Scientist: A tryptophan sits in a loop at this site on a PadR family transcriptional regulator from unclassified Nocardioides, with glutamates and arginines nearby.

The target sequence is: MERVSTSLLKVGTALLASPHSVHWGYELSRSTGVRAGTMYPILGRMLDSGWLHDGWEEPGSNGGRPPRRYYRLTEVGIAELTSLLAARSVPRSNGVKSARPQVGRA

The starting nanobody is: QVQLVESGGGLAKPGGSLRLSCVATGTLASINGMGWYRQAPGKDRELVAEILSTGFTNYADSVKGRFTISRDDAKNAVYLQMSDLKSEDTAVYYCNIADFLSTGSGYRIYNYWGQGTRVTVSS

Here is the predicted structure of the unmutated complex.
């Protein structure tokens, strides 16, 4: 993984907020404000680094729409992103950005 | 066997309200998302609202501010509160639950669908 961009940090933070969940590209883009044209290359690099698994919805179960691609963190991805975010935030992680809205949870 | 049982449809007047309910029976592995889709005569099925296990919600533009989706994971249930109903909301509404399954070397998302509940909005 090359040097860390702001967009990579945003996507990584969103993934780590729900580290065992299935994520969708459109969900991540809307939750982070990272445009699709920037976000999908980031997800591709995470896949290439073994930080994500991907998969598809079961064909024929989608009510007529095409299957969608999903993403999920691997254990390696959780460890690497956690370390990356800690190194980026030398004084303390997340402290300066605590007022920023986060993806909601039910 | 997973079955989705929808209820709450019916006839409403413009400006009225309905609340759709959907409850899954059977064994689900790991629910990822829940949602409501609708299909009007002669049209394709379209997303109305969805709510993911992360808490992310997504609404069709045509229903934003009028409809609210919610879920109750303890009951495997998803709800759609429909307010300020309009004639263009007339459709069959289908519940959808996406289950996340571990398979062999990978994972799959399988979508379950209800039979549909009719909503008719007319004066």
């Amino acid at each position: 993984m090359e040097r860390v961009s702001t967009s990579l940090l945003k996507v990584g933070t969103a993934l780590l907020a729900s580290p065992h969940s299935v994520h969708w590209g459109y969900e991540l883009s809307r939750s982070t404000g990272v445009r699709a044209g920037t976000m999908y290359p980031i997800l591709g690099r995470m896949l290439d680094s073994g930080w994500l698994h991907d998969g598809w919805e079961e064909p024929g179960s989608n009510g007529g729409r095409p299957p969608r691609r999903y993403y999920r963190l691997t254990e390696v991805g959780i460890a690497e992103l956690t370390s990356l975010l800690a190194a980026r935030s030398v004084p303390r992680s997340n402290g300066v950005k605590s007022a920023r809205p986060q993806v909601g949870r039910a | 066997q997973v079955q989705l049982v929808e209820s709450g449809g019916g006839l409403a007047k413009p400006g009225g309200s309905l609340r759709l309910s959907c409850v899954a029976t059977g064994t689900l592995a790991s629910i990822n998302g829940m949602g409501w889709y609708r299909q009007a005569p002669g049209k394709d099925r379209e997303l109305v609202a969805e709510i993911l296990s992360t808490g992310f919600t997504n609404y069709a533009d045509s229903v934003k501010g009028r409809f609210t989706i919610s879920r109750d994971d303890a009951k495997n249930a998803v709800y759609l509160q429909m307010s300020d109903l309009k004639s263009e909301d007339t459709a069959v509404y289908y519940c959808n639950i996406a289950d996340f399954l571990s398979t062999g070397s990978g994972y799959r998302i399988y979508n379950y669908w209800g039979q549909g509940t009719r909503v008719t909005v007319s004066s």

Numbering is sequential along each chain. How does the binder sit?

Colleague: All structures and outcomes here are computed, with nothing measured. Binder CDR2 meets target Trp24 and the helix bearing Tyr26, Glu27 and Arg30. CDR3 runs along target Val22, Tyr70 and the loop from Glu57 onward.

Scientist: What does p.Tyr107Val/p.Tyr110Arg do in CDR3?

Colleague: Predicted affinity is essentially unchanged, so the start remains the running best. Val107 packs against target Val22, Tyr70 and Arg72, while binder Phe100 loses the latter two. Arg110 gains a salt bridge to target Glu58 as binder Arg108 loses its own. These exchanges may cancel.

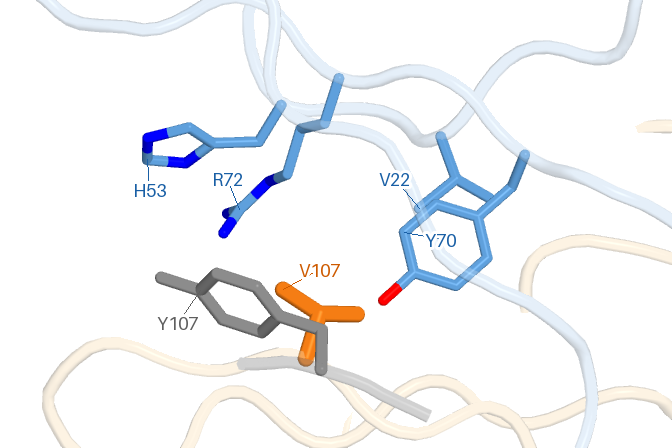
p.Tyr107Val near target Val22, Tyr70 and Arg72, with the old side chain gray, the new one orange and target residues blue. Only one of the repeated predictions is pictured each time, with dashes for its possible hydrogen bonds; only those that persist from model to model count as bonds in the text.

Scientist: And p.Gly55Thr/p.Arg108Met?

Colleague: The modelled interface improves, making this the running best. Met108 still lies against target Glu58, without arginine's salt bridge, and CDR2 position 55 has no lasting contact either way. The contacts don't explain the gain.

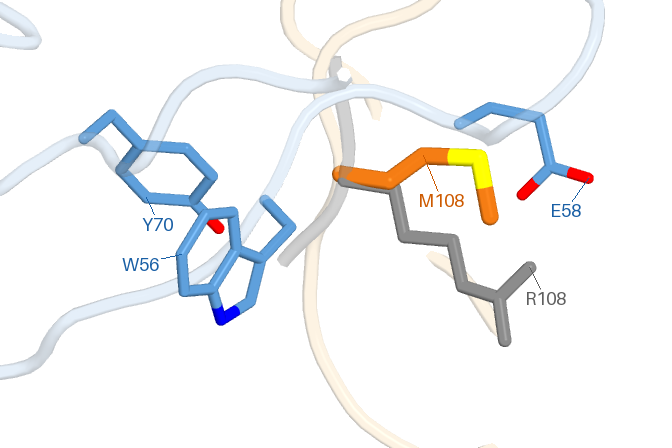
p.Arg108Met with target Trp56, Glu58 and Tyr70.

Scientist: What about p.Leu52Val/p.Tyr107Ser/p.Tyr110Phe?

Colleague: This variant is expected to be a weaker binder and is dropped. Val52 adds contact with target Trp24, Ser107 adds a hydrogen bond to target Tyr70, and Phe110 keeps tyrosine's packing. Target Glu27 switches hydrogen-bond partner from binder Thr54 to Ser53. No clear cause emerges.

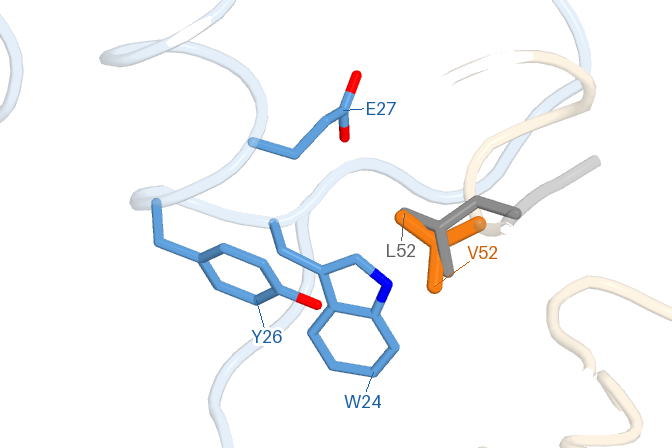
p.Leu52Val with target Trp24, Tyr26 and Glu27.

Scientist: How does p.Asn96Ile/p.Tyr107Arg fare?

Colleague: Predicted affinity decreases sharply, and no reliable binding mode emerges. In the running best, Asn96 only grazes target Arg65, and Tyr107 bonds to target Tyr70 through its backbone. Either substitution might disturb the shape of CDR3.

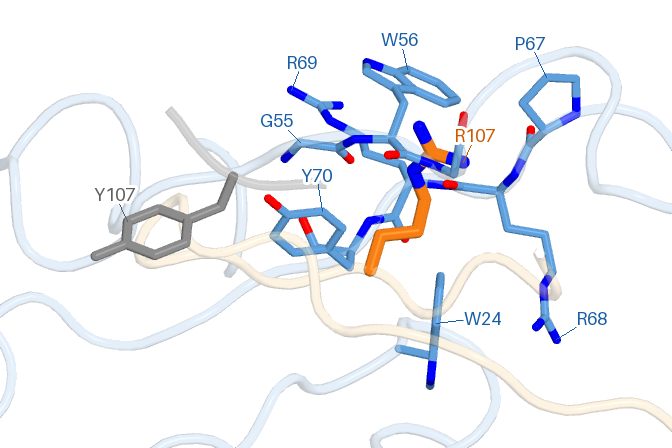
p.Tyr107Arg, overlaid on the earlier design's pose, near target Trp56, Arg69 and Tyr70.

Scientist: And p.Phe56Asp/p.Ile109His?

Colleague: The pair is computed to be highly unfavorable, leaving the placement uncertain. Binder Phe56 had covered target Tyr26, Glu27 and Arg30, while Ile109 nestled among target Val22, Trp24, Glu57 and Tyr70. Polar replacements plausibly suit these packing roles poorly.

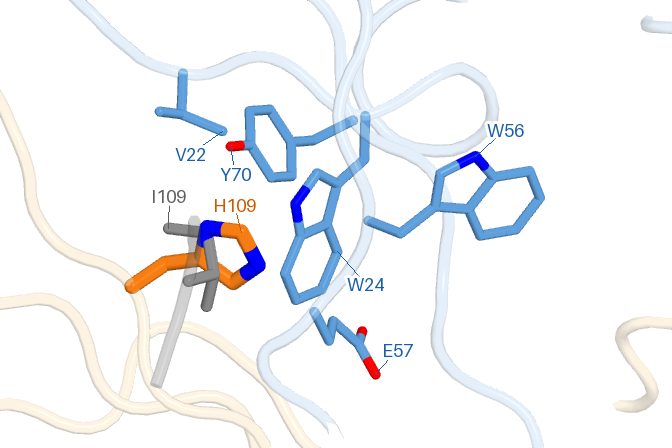
p.Ile109His with target Val22, Trp24, Glu57 and Tyr70.

Scientist: What happens with p.Glu50Gln/p.Tyr110Lys?

Colleague: The modelled interface deteriorates badly, with no dependable pose. Binder Glu50 had a hydrogen bond to target Tyr26 and a salt bridge to Arg68, which neutral glutamine cannot form. Lysine also removes the ring resting on target Glu58 and Ser61, so blame is unclear.

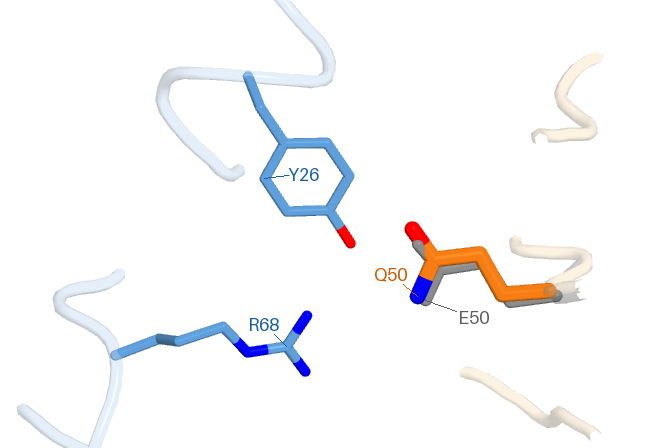
p.Glu50Gln, overlaid on the earlier design's pose, with target Tyr26 and Arg68.

Scientist: And p.Asn58Ile/p.Asn111Pro?

Colleague: A much weaker binder is expected, and its position is unresolved. Binder Asn58 had hydrogen-bonded to target Arg30, and Asn111 to target Glu57, Ser61, Asn62 and Arg65. Neither new side chain can hydrogen-bond, and proline also constrains the backbone.

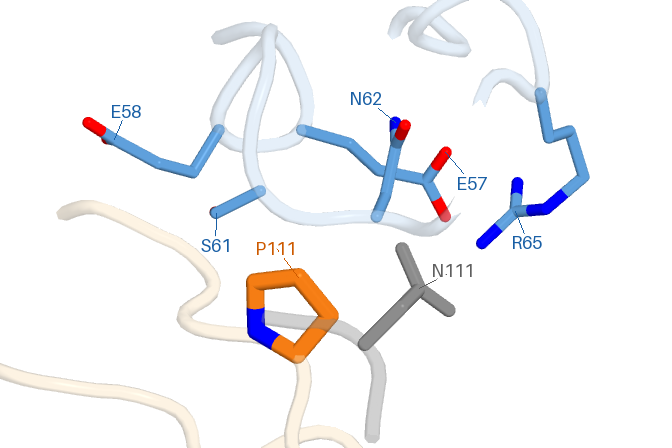
p.Asn111Pro with target Glu57, Ser61, Asn62 and Arg65.

Scientist: What about p.Tyr107Phe/p.Asn111Arg?

Colleague: Predicted affinity decreases steeply, without a trustworthy complex. Position 107 loses only a hydroxyl, and its bond to target Tyr70 used the backbone. Arginine at 111 may clash in charge with target Arg65, though the pairing prevents a firm assignment.

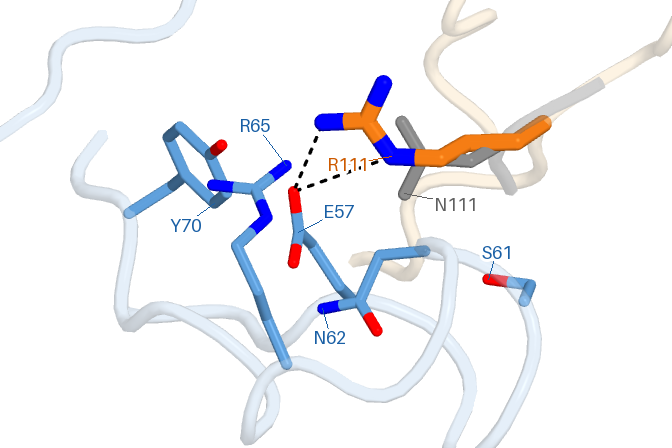
p.Asn111Arg with target Glu57, Asn62 and Arg65.

Scientist: And p.Tyr110Arg/p.Asn111Tyr?

Colleague: This is computed to be favorable and becomes the running best. Arg110 forms a salt bridge with target Glu58. Tyr111 hydrogen-bonds to target Glu57, Arg65 and Arg68 and lies against Glu57, Ser61 and Asn62, although binder Glu50 loses its bridge to Arg68. A neutral ring with a hydroxyl seems suited to these mixed charges, but either mutation could supply the gain.

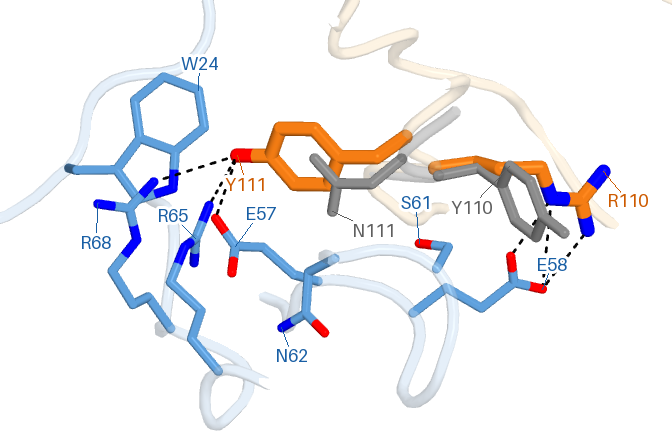
p.Asn111Tyr and p.Tyr110Arg with target Glu57, Glu58, Arg65 and Arg68.

Scientist: How about p.Asn58Glu/p.Ile109Leu?

Colleague: The modelled interface deteriorates, so neither is kept. Binder Glu58 gains a salt bridge to target Arg30, and Leu109 retains isoleucine's partners, but binder Tyr107 loses its backbone bond to target Tyr70. Leucine's different branching may shift the loop.

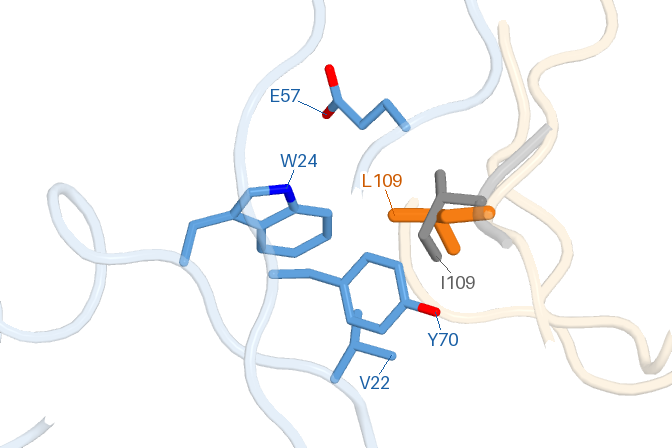
p.Ile109Leu with target Val22, Trp24, Glu57 and Tyr70.

Scientist: And p.Asn32Ser/p.Thr57Leu/p.Asn58Asp?

Colleague: Predicted affinity holds about level, and the running best stands. In CDR1, Ser32 gives up asparagine's hydrogen bond to the target Val22 backbone and only brushes Val22 and Trp24. Binder Asp58 forms a salt bridge with target Arg30, perhaps compensating. Binder position 57 makes no persistent contact.

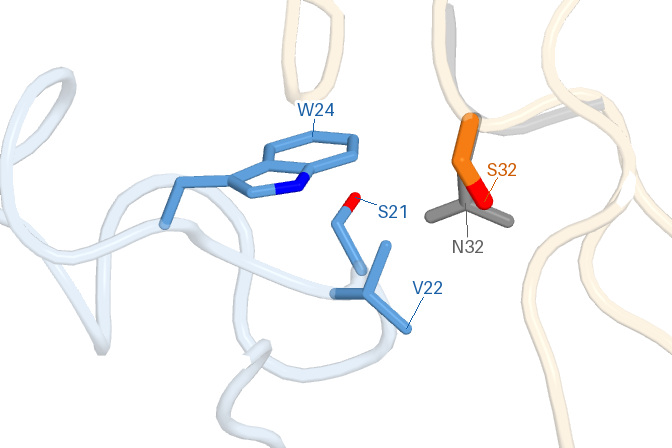
p.Asn32Ser with target Ser21, Val22 and Trp24.

Scientist: What does p.Leu52Val/p.Ile109Tyr/p.Tyr111Arg do?

Colleague: It is computed to be strongly unfavorable, with no convincing pose. Valine shortens a side chain lying on target Trp24 and Glu27, tyrosine may overcrowd Ile109's niche, and arginine brings positive charge toward target Arg65 and Arg68.

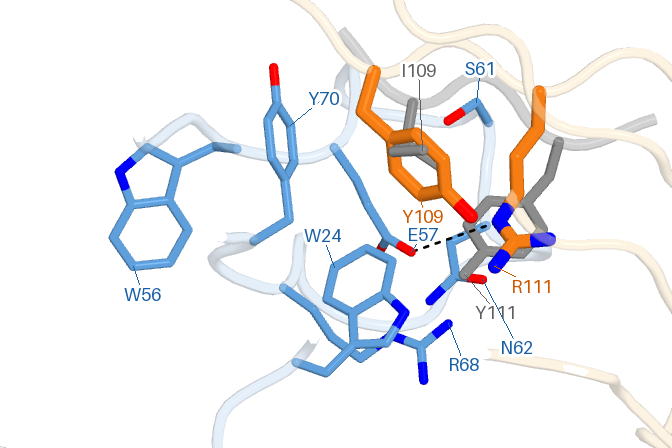
p.Ile109Tyr and p.Tyr111Arg with target Trp24, Glu57, Arg68 and Tyr70.

Scientist: And p.Leu52Val/p.Asn58Tyr/p.Tyr107Phe?

Colleague: Expect a far weaker binder, whose placement is unreliable. Tyrosine replaces the small amide bonded to target Arg30. Val52 and Phe107 have each appeared in other losing variants, but never alone, so the cause stays open.

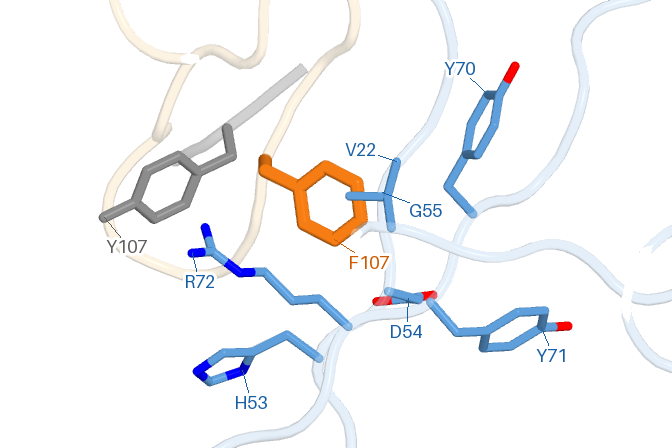
p.Tyr107Phe with target Val22, Tyr70 and Arg72.

Scientist: What about p.Ser53Tyr/p.Ile109His?

Colleague: The modelled interface deteriorates severely, and no pose is well supported. Binder Ser53 had only skimmed target Ser18. Histidine again replaces the isoleucine beside target Val22 and Trp24, suggesting a poor fit there, though bulk at 53 could also hurt.

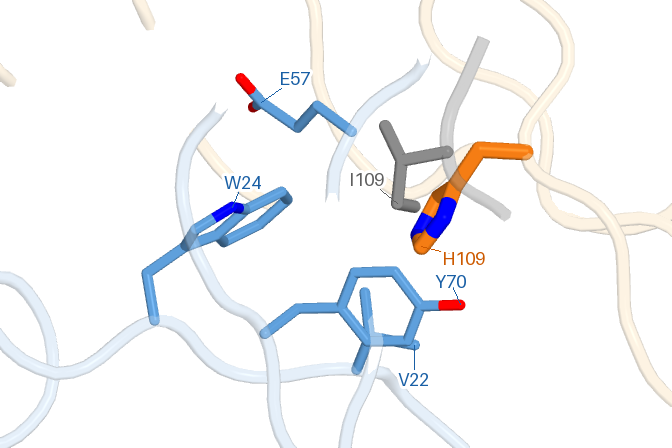
p.Ile109His with target Val22, Trp24 and Tyr70.

Scientist: And p.Asn32Ser/p.Thr55Gly/p.Thr57Leu?

Colleague: Predicted affinity increases, giving a new running best. Ser32 trades asparagine's contacts with target Val22 for packing on Trp24, while binder positions 55 and 57 have no stable contact. Ser32 and Leu57 gave no gain alongside Asp58 and Thr55, so restoring glycine or keeping Asn58 may matter.

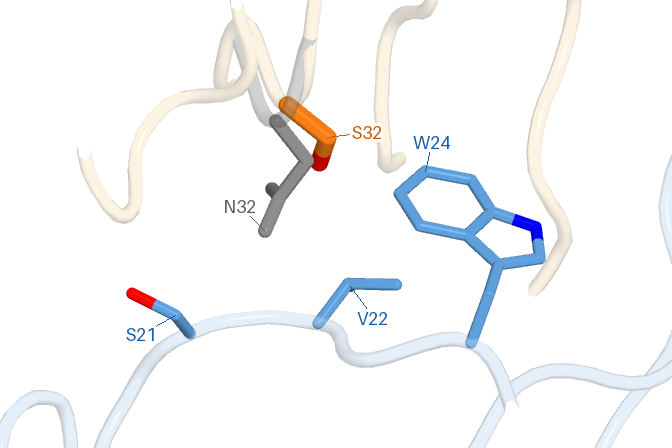
p.Asn32Ser beside target Val22 and Trp24.

Scientist: How does p.Ser32Pro/p.Thr54Asp/p.Tyr111Arg fare?

Colleague: The combination is computed to be very unfavorable. Pro32 adds contact with target Val22. Asp54 leaves target Ser18 and bonds to His23, but sits near Glu27. Arg111 bridges to target Glu57, but approaches Arg68. Repulsion at both places probably outweighs the new bonds.

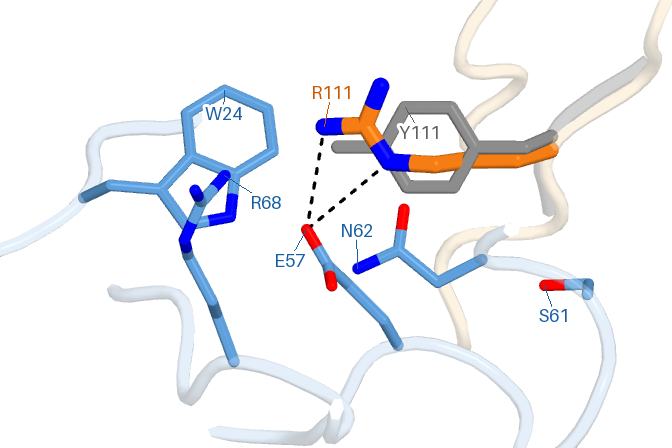
p.Tyr111Arg with target Glu57, Asn62 and Arg68.

Scientist: And p.Ser53Lys/p.Tyr111Leu?

Colleague: Predicted affinity decreases. Lys53, like serine, hardly reaches target Ser21. Leu111 preserves the packing along the target loop but loses the hydrogen bonds to Glu57 and Arg68, suggesting that tyrosine's hydroxyl is useful.

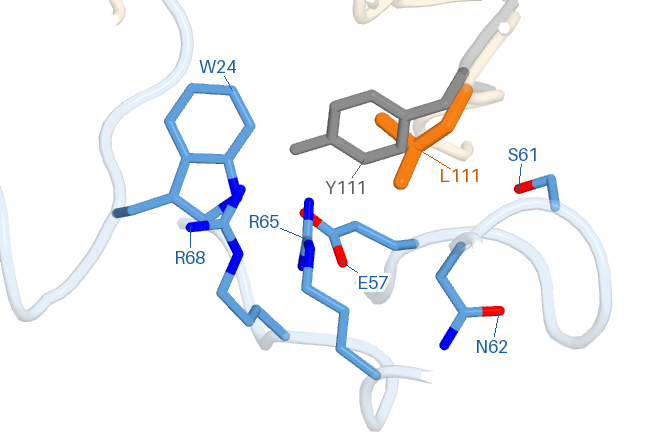
p.Tyr111Leu with target Glu57, Ser61, Asn62 and Arg68.

Scientist: What about p.Leu52Lys/p.Tyr111Ser?

Colleague: This is expected to be a much weaker binder. Lys52 stays on target Trp24 but loses Glu27 and puts positive charge near Arg68. Ser111 holds only target Ser61, apparently too short to reach tyrosine's other partners.

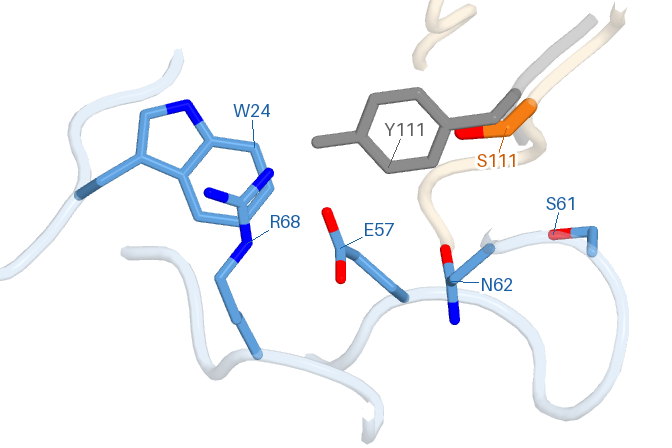
p.Tyr111Ser with target Glu57, Ser61 and Arg68.

Scientist: And p.Tyr107Trp/p.Ile109Thr?

Colleague: The modelled interface deteriorates greatly. Trp107 rests on target His53 and Arg72, losing the backbone bond to Tyr70. Thr109 scarcely meets Tyr70 and loses isoleucine's other contacts, including the backbone pairing with target Glu58. Binder Arg110 also loses that glutamate, suggesting that CDR3 has slipped.

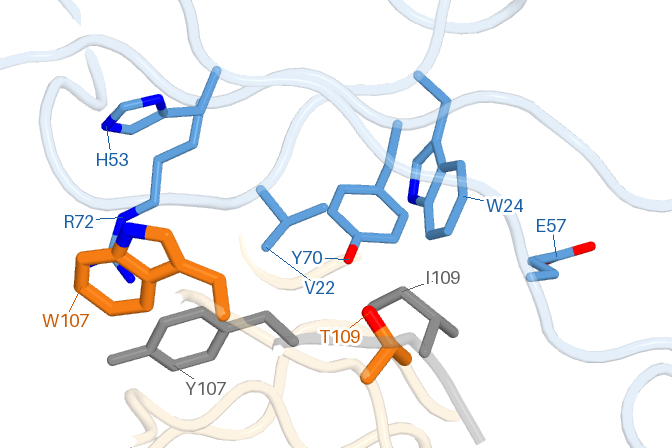
p.Ile109Thr and p.Tyr107Trp with target Trp24, His53, Tyr70 and Arg72.

Scientist: Which design comes out best overall?

Colleague: The one carrying p.Asn32Ser/p.Thr57Leu/p.Arg108Met/p.Tyr110Arg/p.Asn111Tyr. It is predicted to bind far better than the start, with a confidently modelled interface.

Its sequence is: QVQLVESGGGLAKPGGSLRLSCVATGTLASISGMGWYRQAPGKDRELVAEILSTGFLNYADSVKGRFTISRDDAKNAVYLQMSDLKSEDTAVYYCNIADFLSTGSGYMIRYYWGQGTRVTVSS

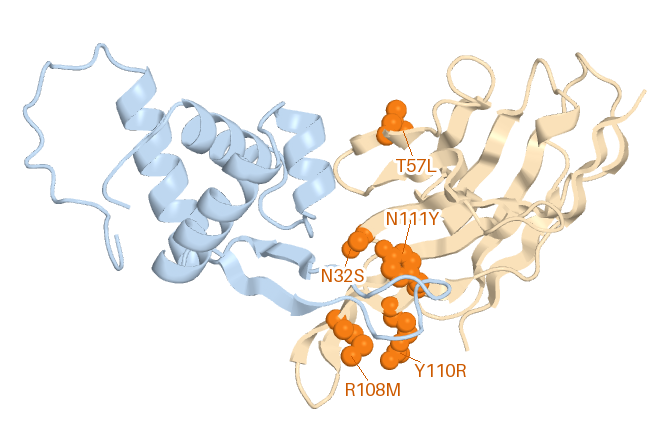
The final complex, with the target pale blue, the binder pale orange and side chains that differ from the start as orange spheres.

Scientist: What does this target want from a binder?

Colleague: The predictions favor isoleucine at binder 109, packed against target Val22, Trp24 and Tyr70 with its backbone paired to Glu58. Beside it, they favor Arg110 for target Glu58, and Tyr111, which offers both packing and hydrogen bonds between target Glu57 and Arg68. Binder Tyr107 supplies a backbone bond to target Tyr70, and Phe100 adds aromatic packing there.

In CDR2, they favor keeping nonpolar Leu52 and Phe56 against target Trp24 and the neighboring helix, with Glu50 bonded to target Tyr26 and Asn58 to Arg30. Binder framework residues Tyr37 and Trp113 hold the target loop from Ser61 to Arg65.

They disfavor positive charge at binder 52 or 111, negative charge at 54, and polar or bulky replacements at 109, and an added salt bridge does not guarantee a gain. Because mutations always came in groups, these single-position preferences remain inferences.